The target was a type III secretion system protein of the SsaH family, from Shewanellaceae.

Target sequence: MKSSDKQLLVEIAIAASNHGLYKQAYALLTIFPQLIEDEEDRRICTSLIYFGLNEPAKALRELSLCYSDMAQGLRFLFSGAGPLEGRNELIRQMLTGEANGHSISK

Starting minibinder sequence: IKLTPKQLQNLVDYVFFYMILDEQIEEVKEQLKEVEDEEKREFLEELLETLKKFKKRNKKRAKKIDKKALDFFGN

This is the structural model for those sequences.
Amino acid sequence: MKSSDKQLLVEIAIAASNHGLYKQAYALLTIFPQLIEDEEDRRICTSLIYFGLNEPAKALRELSLCYSDMAQGLRFLFSGAGPLEGRNELIRQMLTGEANGHSISK
Amino acid sequence: IKLTPKQLQNLVDYVFFYMILDEQIEEVKEQLKEVEDEEKREFLEELLETLKKFKKRNKKRAKKIDKKALDFFGN
Repeated sequence: MKSSDKQLLVEIAIAASNHGLYKQAYALLTIFPQLIEDEEDRRICTSLIYFGLNEPAKALRELSLCYSDMAQGLRFLFSGAGPLEGRNELIRQMLTGEANGHSISK
Repeated sequence: IKLTPKQLQNLVDYVFFYMILDEQIEEVKEQLKEVEDEEKREFLEELLETLKKFKKRNKKRAKKIDKKALDFFGN
């Protein structure tokens, strides 16, 4: 399977999830190990699918095994917990791409 | 495949656009009605503008992904 086909299938799985195509989203999840090689990338994408299907507990479980800044941000965002100021700042950073340049010195 | 950081961020942006964005815009508007601190007001106004720019910028990308899914599933 070509790399472009694998990338398309990942995008389609997330779209199916966001639009409530439950059977299609879960079917594509079964082949994710064949589509995405990096475990953390795969878990992040799986968490996006679970969140779109209104299964935040499963999404958070996947993210609990991740340790990138993106995964930490998604865990905070998907939990709905924490102070509004922290959530607002995280969303701002995600939208502007400043996550790797935040309070930690280079 | 090995997703680049940009490709992964695009997928996150897609989910954020459909699942979170409009609710967050309304939430920030409500917070602005109650804020009294000038620093917090400036931050919230900047955030609201950023959210609106994100919505405008990502509408085309989101529809493009939706078209791919429709073509794949649409018989």

All structures and outcomes here were predicted by computation rather than measured, and real binding may differ.

Trial 1 made Gln7Glu in the binder's first helix. Should it be adopted, the target was expected to be held about equally tightly. The binder's Gln7 had hydrogen bonded to the target's own Gln7, which the similarly sized but charged glutamate only grazed. That bond therefore seemed to contribute little. The starting design remained the baseline, the running best on which each trial was built.

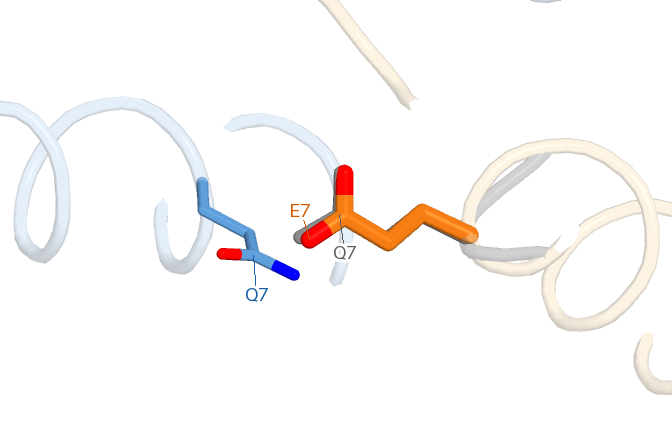
Gln7Glu beside target Gln7, with the old side chain in gray, the new one in orange and the target in blue. In every panel, a dashed line is a polar contact in that particular model; a bond that most other predictions lack is treated as absent in the text.

Under the Phe73Ile variant of trial 2, interaction with the target was predicted to be disfavoured. Near the end of the binder's second helix, Phe73 had rested against target Ala16, Leu21 and Gln24. Isoleucine kept target Gln24 and reached Ile12, but gave up Ala16 and Leu21. A broad aromatic ring probably covered this largely nonpolar patch better than a smaller, branched side chain. Phe73 was retained.

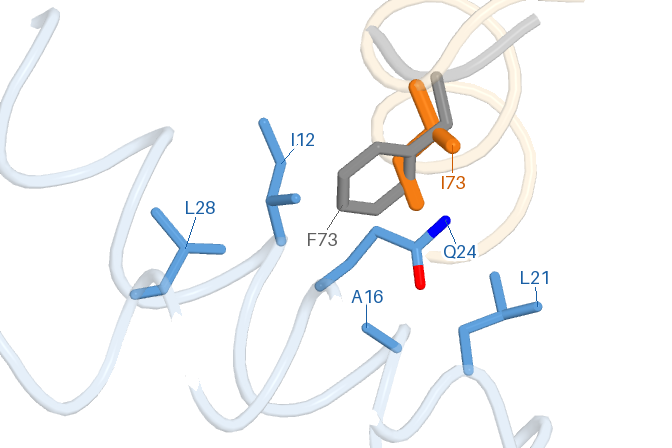
Phe73Ile with target Ile12, Ala16, Leu21 and Gln24.

If Met19Asn and Lys40Glu were made together, as in trial 3, predicted binding stayed put. In the first helix, Met19 had lain against target Asn18, Phe51 and Gly52; asparagine hydrogen bonded to Asn18 and kept Phe51, but left Gly52. In the second helix, reversing the charge of Lys40 removed its salt bridge to target Glu85. The effects could have been small or could have cancelled, and neither substitution was kept.

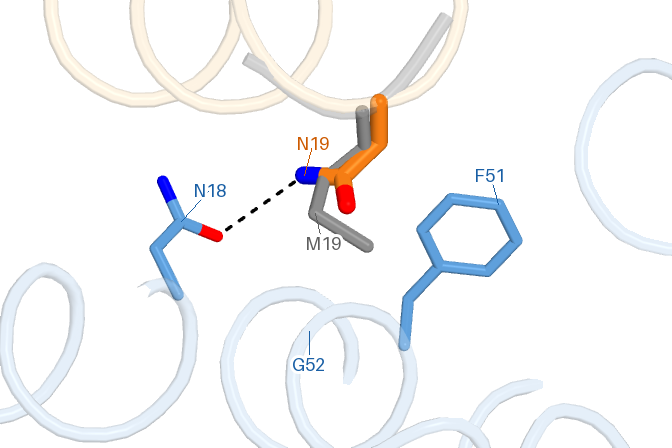
Met19Asn with target Asn18, Phe51 and Gly52.

For Lys40Gln in trial 4, computed binding was steady. The neutral glutamine lost the salt bridge to target Glu85 and found no lasting partner, while binder Gln24 gained a hydrogen bond to target Arg87. The salt bridge appeared dispensable, as solvent-exposed charge pairs often are. The baseline did not change.

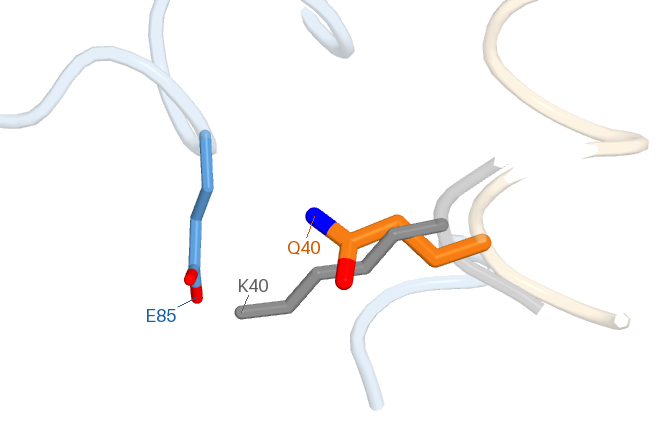
Lys40Gln with target Glu85.

Trial 5 made Tyr14Phe in the first helix. Should the hydroxyl be removed in this way, the target was expected to be held about as tightly as before. Tyrosine had contacted target Ile14, Ala15 and Asn18, and phenylalanine kept only Ile14 and Ala15. Elsewhere, binder Ile65 met target Glu11, and the hydrogen bond between binder Gln7 and target Gln7 disappeared. The hydroxyl seemed to add little, and the substitution was not carried forward.

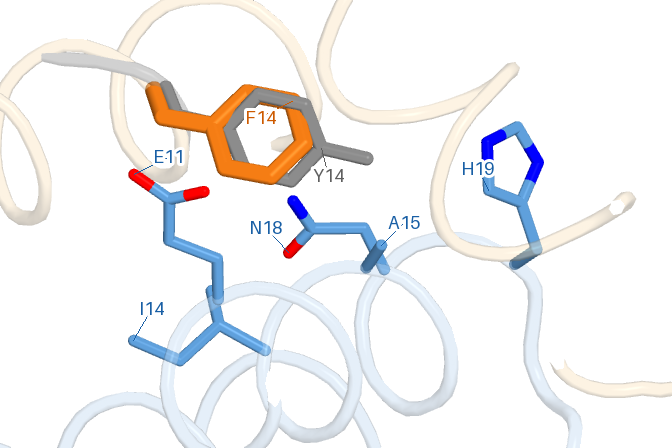
Tyr14Phe with target Ile14, Ala15 and Asn18.

Under the Met19Gln and Thr50Asn variant of trial 6, the modelled interaction was favoured. Gln19 hydrogen bonded to target Asn18 while staying against Phe51, though it lost methionine's contact with Gly52. In the second helix, Thr50 had leaned on target Leu95, whereas Asn50 only brushed Leu95 and Thr96. Binder Phe16 also lost contact with target Leu95.

Glutamine offers an amide at roughly methionine's reach, which may have suited a site with both polar and aromatic neighbours. However, Asn19 had made similar contacts in trial 3 without a gain, and neither new substitution was tested alone, so the credit could not be assigned. Both entered the baseline.

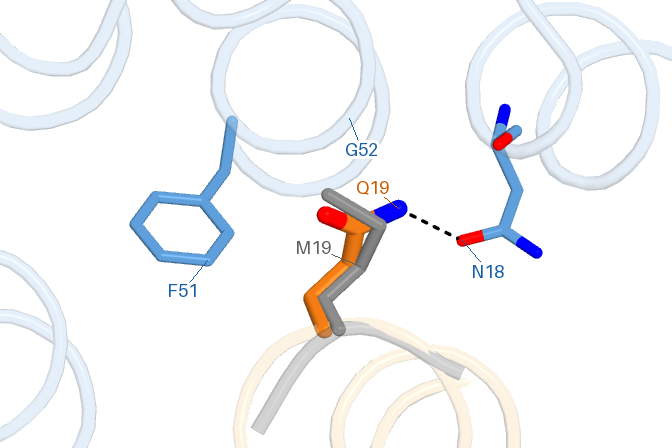
Met19Gln with target Asn18, Phe51 and Gly52.

If Glu27Asp was made in the first helix, as in trial 7, predicted binding stayed where it was. Glutamate had reached target Leu84, and aspartate, shorter by a methylene group, scarcely did. With the charge preserved, that contact seemed to matter little. The baseline kept Glu27.

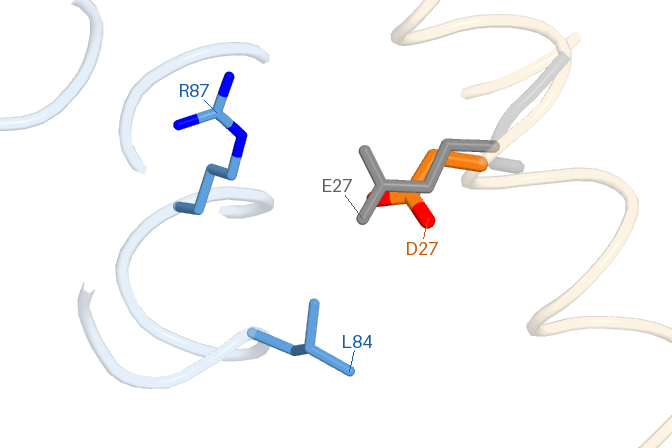
Glu27Asp with target Leu84 and Arg87.

For Tyr14Asn in trial 8, predicted binding was higher. The ring's packing against target Ile14, Ala15 and Asn18 gave way to a hydrogen bond with Asn18, and binder Gln19 settled against target Gly52. Since phenylalanine had earlier done no better than tyrosine, this site seemed to prefer a small amide to either ring. Amides can both donate and accept hydrogen bonds, which makes them natural partners for one another. Asn14 joined the baseline.

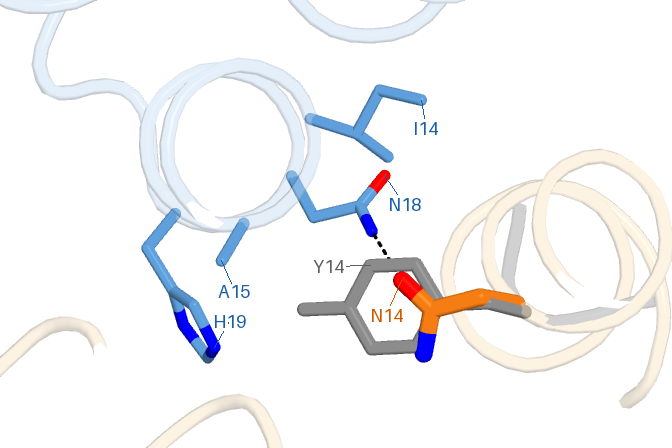
Tyr14Asn with target Ile14, Ala15, Asn18 and His19.

Trial 9 made Leu8Ala in the first helix. Should it be adopted, the target was expected to be held more weakly. Leucine had spanned target Ile44 and Met70, while alanine reached only Met70. Binder Ile1 gained contact with target Ile36, and binder Leu3 met target Asp41 through packing and a backbone hydrogen bond. These additions apparently failed to replace the lost hydrophobic contact, and the binder kept Leu8.

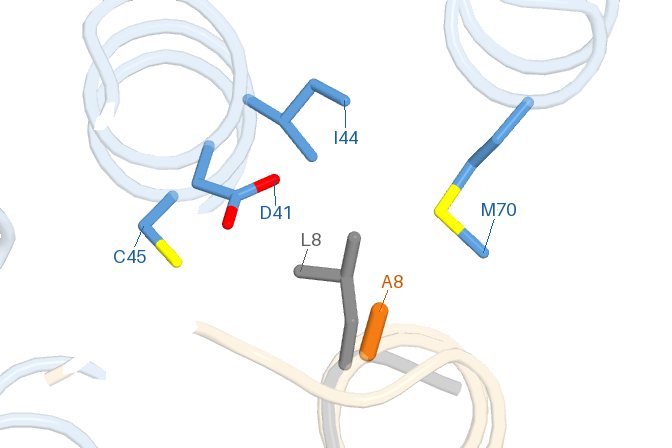
Leu8Ala with target Asp41, Ile44, Cys45 and Met70.

Under the Asp66Thr variant of trial 10, interaction was predicted to be strongly disfavoured. From the second helix, Asp66 had touched and hydrogen bonded to target His19. With threonine the binder shifted on the target, placing this residue against target Ile12 and Gln24. Binder Lys59 and Ala62 now met target His19, and binder Lys63 met target Leu21. Meanwhile, binder Gln19 lost its hydrogen bonds to the side chain and backbone of target Asn18, along with its Gly52 contact.

The pairing of carboxylate and histidine probably helped hold the binder in register, a job that the neutral, branched threonine did not take over. Asp66 stayed.

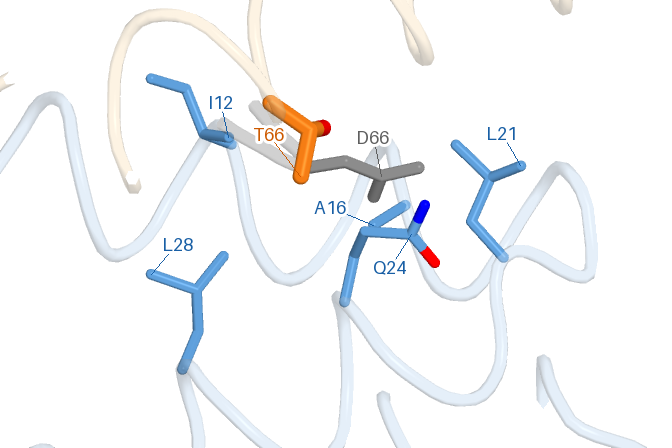
Asp66Thr, with the old binder laid onto the new pose, near target Ile12, Ala16, Leu21 and Gln24.

If Val12Ser and Val15Tyr were both made in the first helix, as in trial 11, predicted binding went down sharply. Val12 had nestled among target Leu48, Met70 and Leu74, and Val15 had also touched Leu48. The variant could not be placed reliably on the target, so its contacts were unknown. Serine may have been too polar for this hydrophobic patch, tyrosine too bulky, or both. The valines were retained.

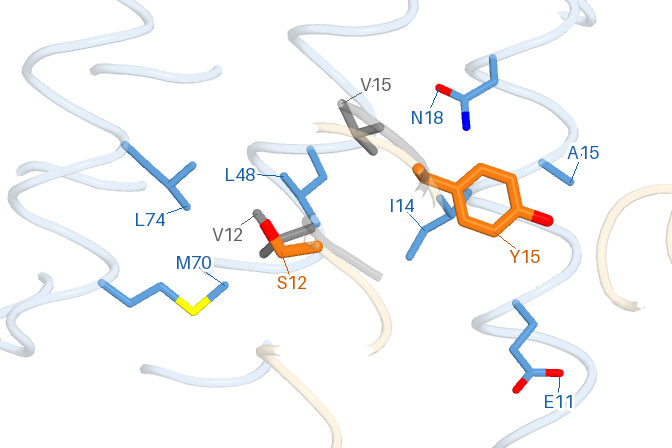
Val15Tyr and Val12Ser with target residues including Ile14, Leu48, Met70 and Leu74.

For Phe54Tyr, made in the second helix in trial 12, computed binding was lower. Both rings lay against target Leu95, so the contacts did not explain the decline. One possibility was that the added hydroxyl sat poorly in nonpolar surroundings. Phe54 remained in the baseline.

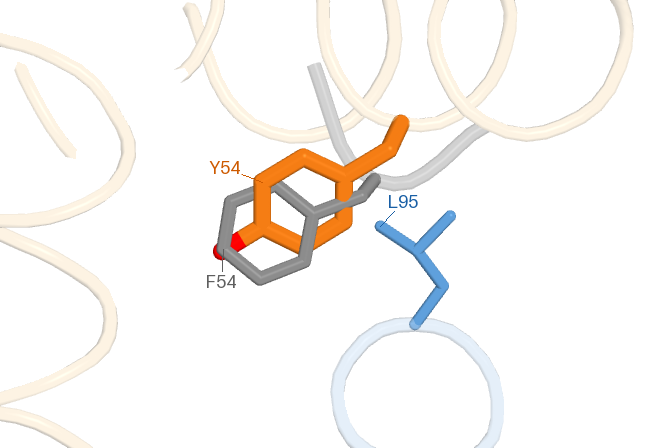
Phe54Tyr with target Leu95.

Trial 13 made Phe16Val in the first helix. Should valine be adopted, a weaker hold on the target was expected. Phenylalanine had pressed against target Ile91 and Met94, whereas valine only skimmed Leu77 and Met94. Binder Gln24 also lost its hydrogen bond to target Arg87, although binder Ile65 gained contact with target Glu11. Valine was hydrophobic but probably too short to fill the space, and it was not kept.

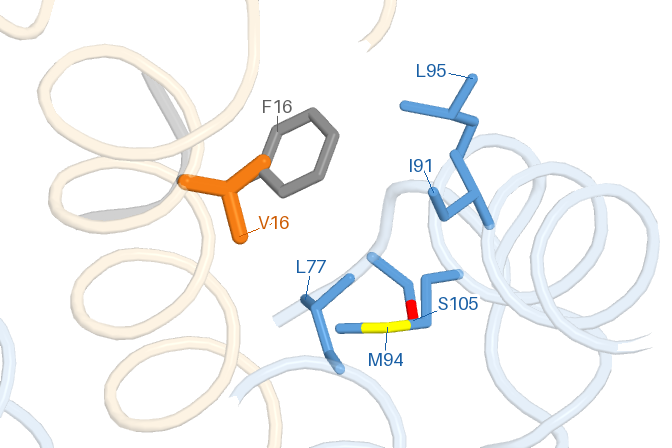
Phe16Val with target Leu77, Ile91, Met94 and Leu95.

Under the Ile1Met variant of trial 14, the modelled interaction was favoured. In the loop at the binder's N-terminus, Ile1 had touched target Ser3, Lys6 and Gln7, and its backbone had hydrogen bonded to the backbone of target Leu35 and Glu37. Methionine preserved all of this except the Ser3 contact. No new contact accounted for the gain, though a flexible, unbranched chain may have fitted more easily. Met1 became part of the baseline.

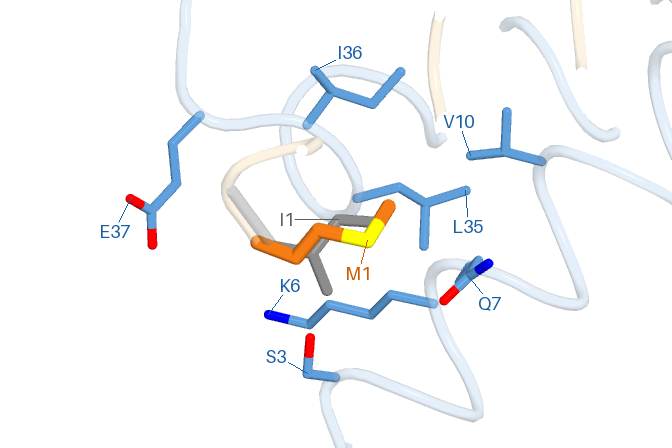
Ile1Met with target Ser3, Lys6, Gln7, Leu35 and Glu37.

If Met1Arg was then made, as in trial 15, predicted binding stayed put. Arginine touched target Ser3, Lys6 and Gln7 and hydrogen bonded to Gln7 and the Leu35 backbone, while its own backbone bonded to target Glu37 and Asp38. Binder Lys2 gained salt bridges to target Asp38 and Asp41.

Against this, the binder lost the hydrogen bond from Gln7 to target Gln7, the contact from Gln31 to target Leu84 and the salt bridge from Lys68 to target Glu11. Gains and losses may have balanced, and the result was consistent with a long, unbranched side chain suiting this position. Met1 stayed.

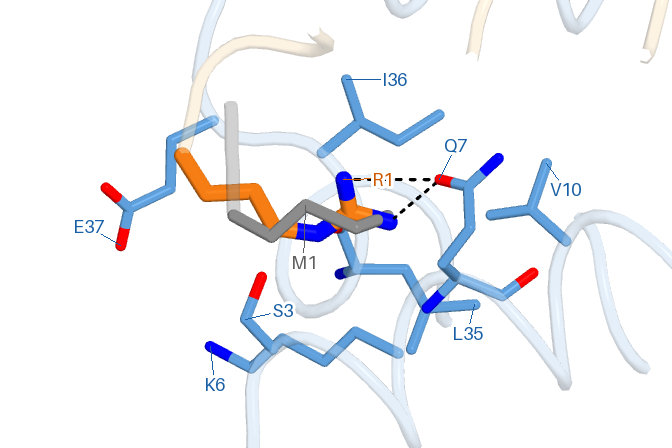
Met1Arg with target Ser3, Lys6, Gln7, Leu35 and Glu37.

For Leu8Tyr with Phe43Trp in trial 16, predicted binding was lower. Tyr8 kept target Ile44 and both touched and hydrogen bonded to Asp41, but lost Met70. In the second helix, Trp43 kept phenylalanine's contacts with target Asn88 and Arg92 and added Glu89. Binder Ile20 also reached target Leu77. The loss of Met70 or the extra bulk at either site could have been responsible, but the trial did not separate them. Neither substitution was kept.

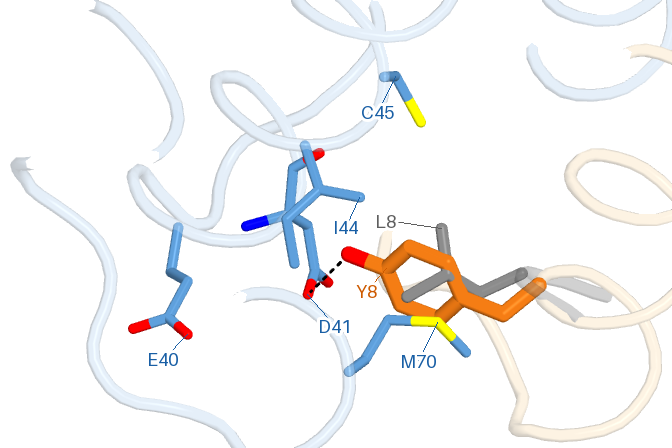
Leu8Tyr with target Asp41, Ile44 and Met70.

Trial 17 made Lys40Glu on its own. Should it be adopted, the target was expected to be held about equally tightly. The salt bridge to target Glu85 vanished, glutamate made no stable contact, and binder Gln31 moved off target Leu84. Together with Lys40Gln, this suggested that the charge at binder position 40 mattered little. The baseline was unchanged.

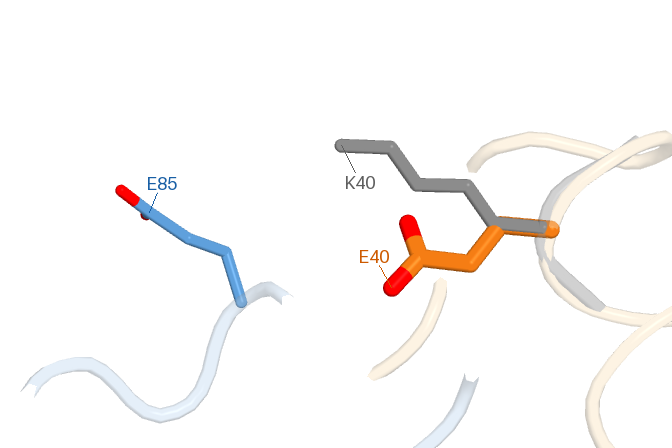
Lys40Glu with target Glu85.

Under the Gln24Lys and Lys40Glu variant of trial 18, the computed interaction was essentially unaffected. In the first helix, Gln24 had hydrogen bonded to target Arg87 and Asn88 and rested on Ile91. Lysine kept the Asn88 and Ile91 interactions but put a positive charge near the positive Arg87, and Glu40 again lacked the bridge to target Glu85.

Elsewhere, binder Met1 added a backbone hydrogen bond to target Glu37, and binder Ile20 and Asn50 met target Leu77 and Leu95, respectively. These contacts may have offset any repulsion. Neither substitution was carried forward.

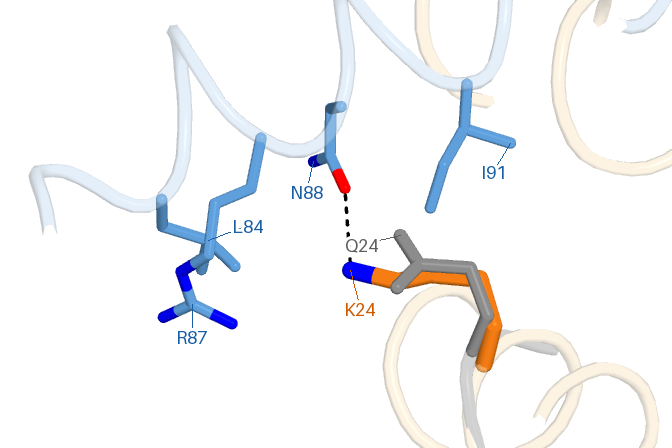
Gln24Lys with target Leu84, Arg87, Asn88 and Ile91.

The best design overall came from trial 14 and carried Ile1Met, Tyr14Asn, Met19Gln and Thr50Asn. It was predicted to bind far better than the starting design, and its interface was modelled with confidence.

Final sequence: MKLTPKQLQNLVDNVFFYQILDEQIEEVKEQLKEVEDEEKREFLEELLENLKKFKKRNKKRAKKIDKKALDFFGN

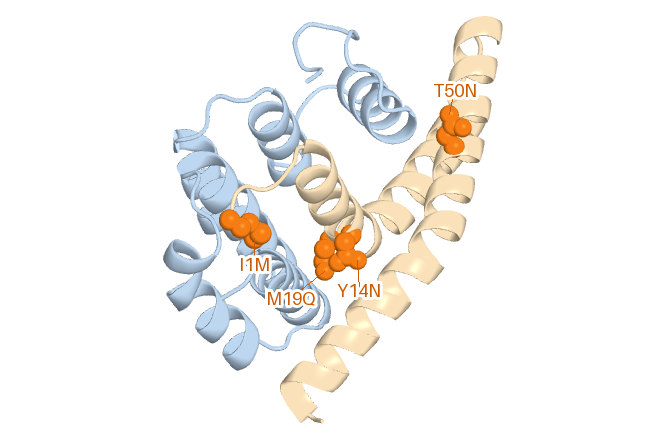
The final complex, with the target in pale blue, the binder in pale orange and side chains that differ from the start as orange spheres.

The predictions favoured a binder with well-fitted hydrophobic side chains: Leu8 against target Ile44 and Met70, Val12 and Val15 around target Leu48, Phe16 against target Ile91, Phe54 against target Leu95, and Phe73 beside target Ala16. They also favoured polar partners for target Asn18 and His19, with binder Asn14 bonding to the former and binder Asp66 to the latter. Binder Gln19 joined this network, although its benefit was seen only together with Asn50. At binder position 1, methionine did better than isoleucine, and arginine did about as well as methionine. Binder positions 7, 24, 27 and 40 tolerated the substitutions tried.

The predictions weighed most heavily against replacing Asp66 with threonine and against exchanging the valine pair for serine and tyrosine. They also disfavoured shrinking the binder's Leu8, Phe16 or Phe73, adding a hydroxyl to Phe54, and enlarging Leu8 and Phe43 together.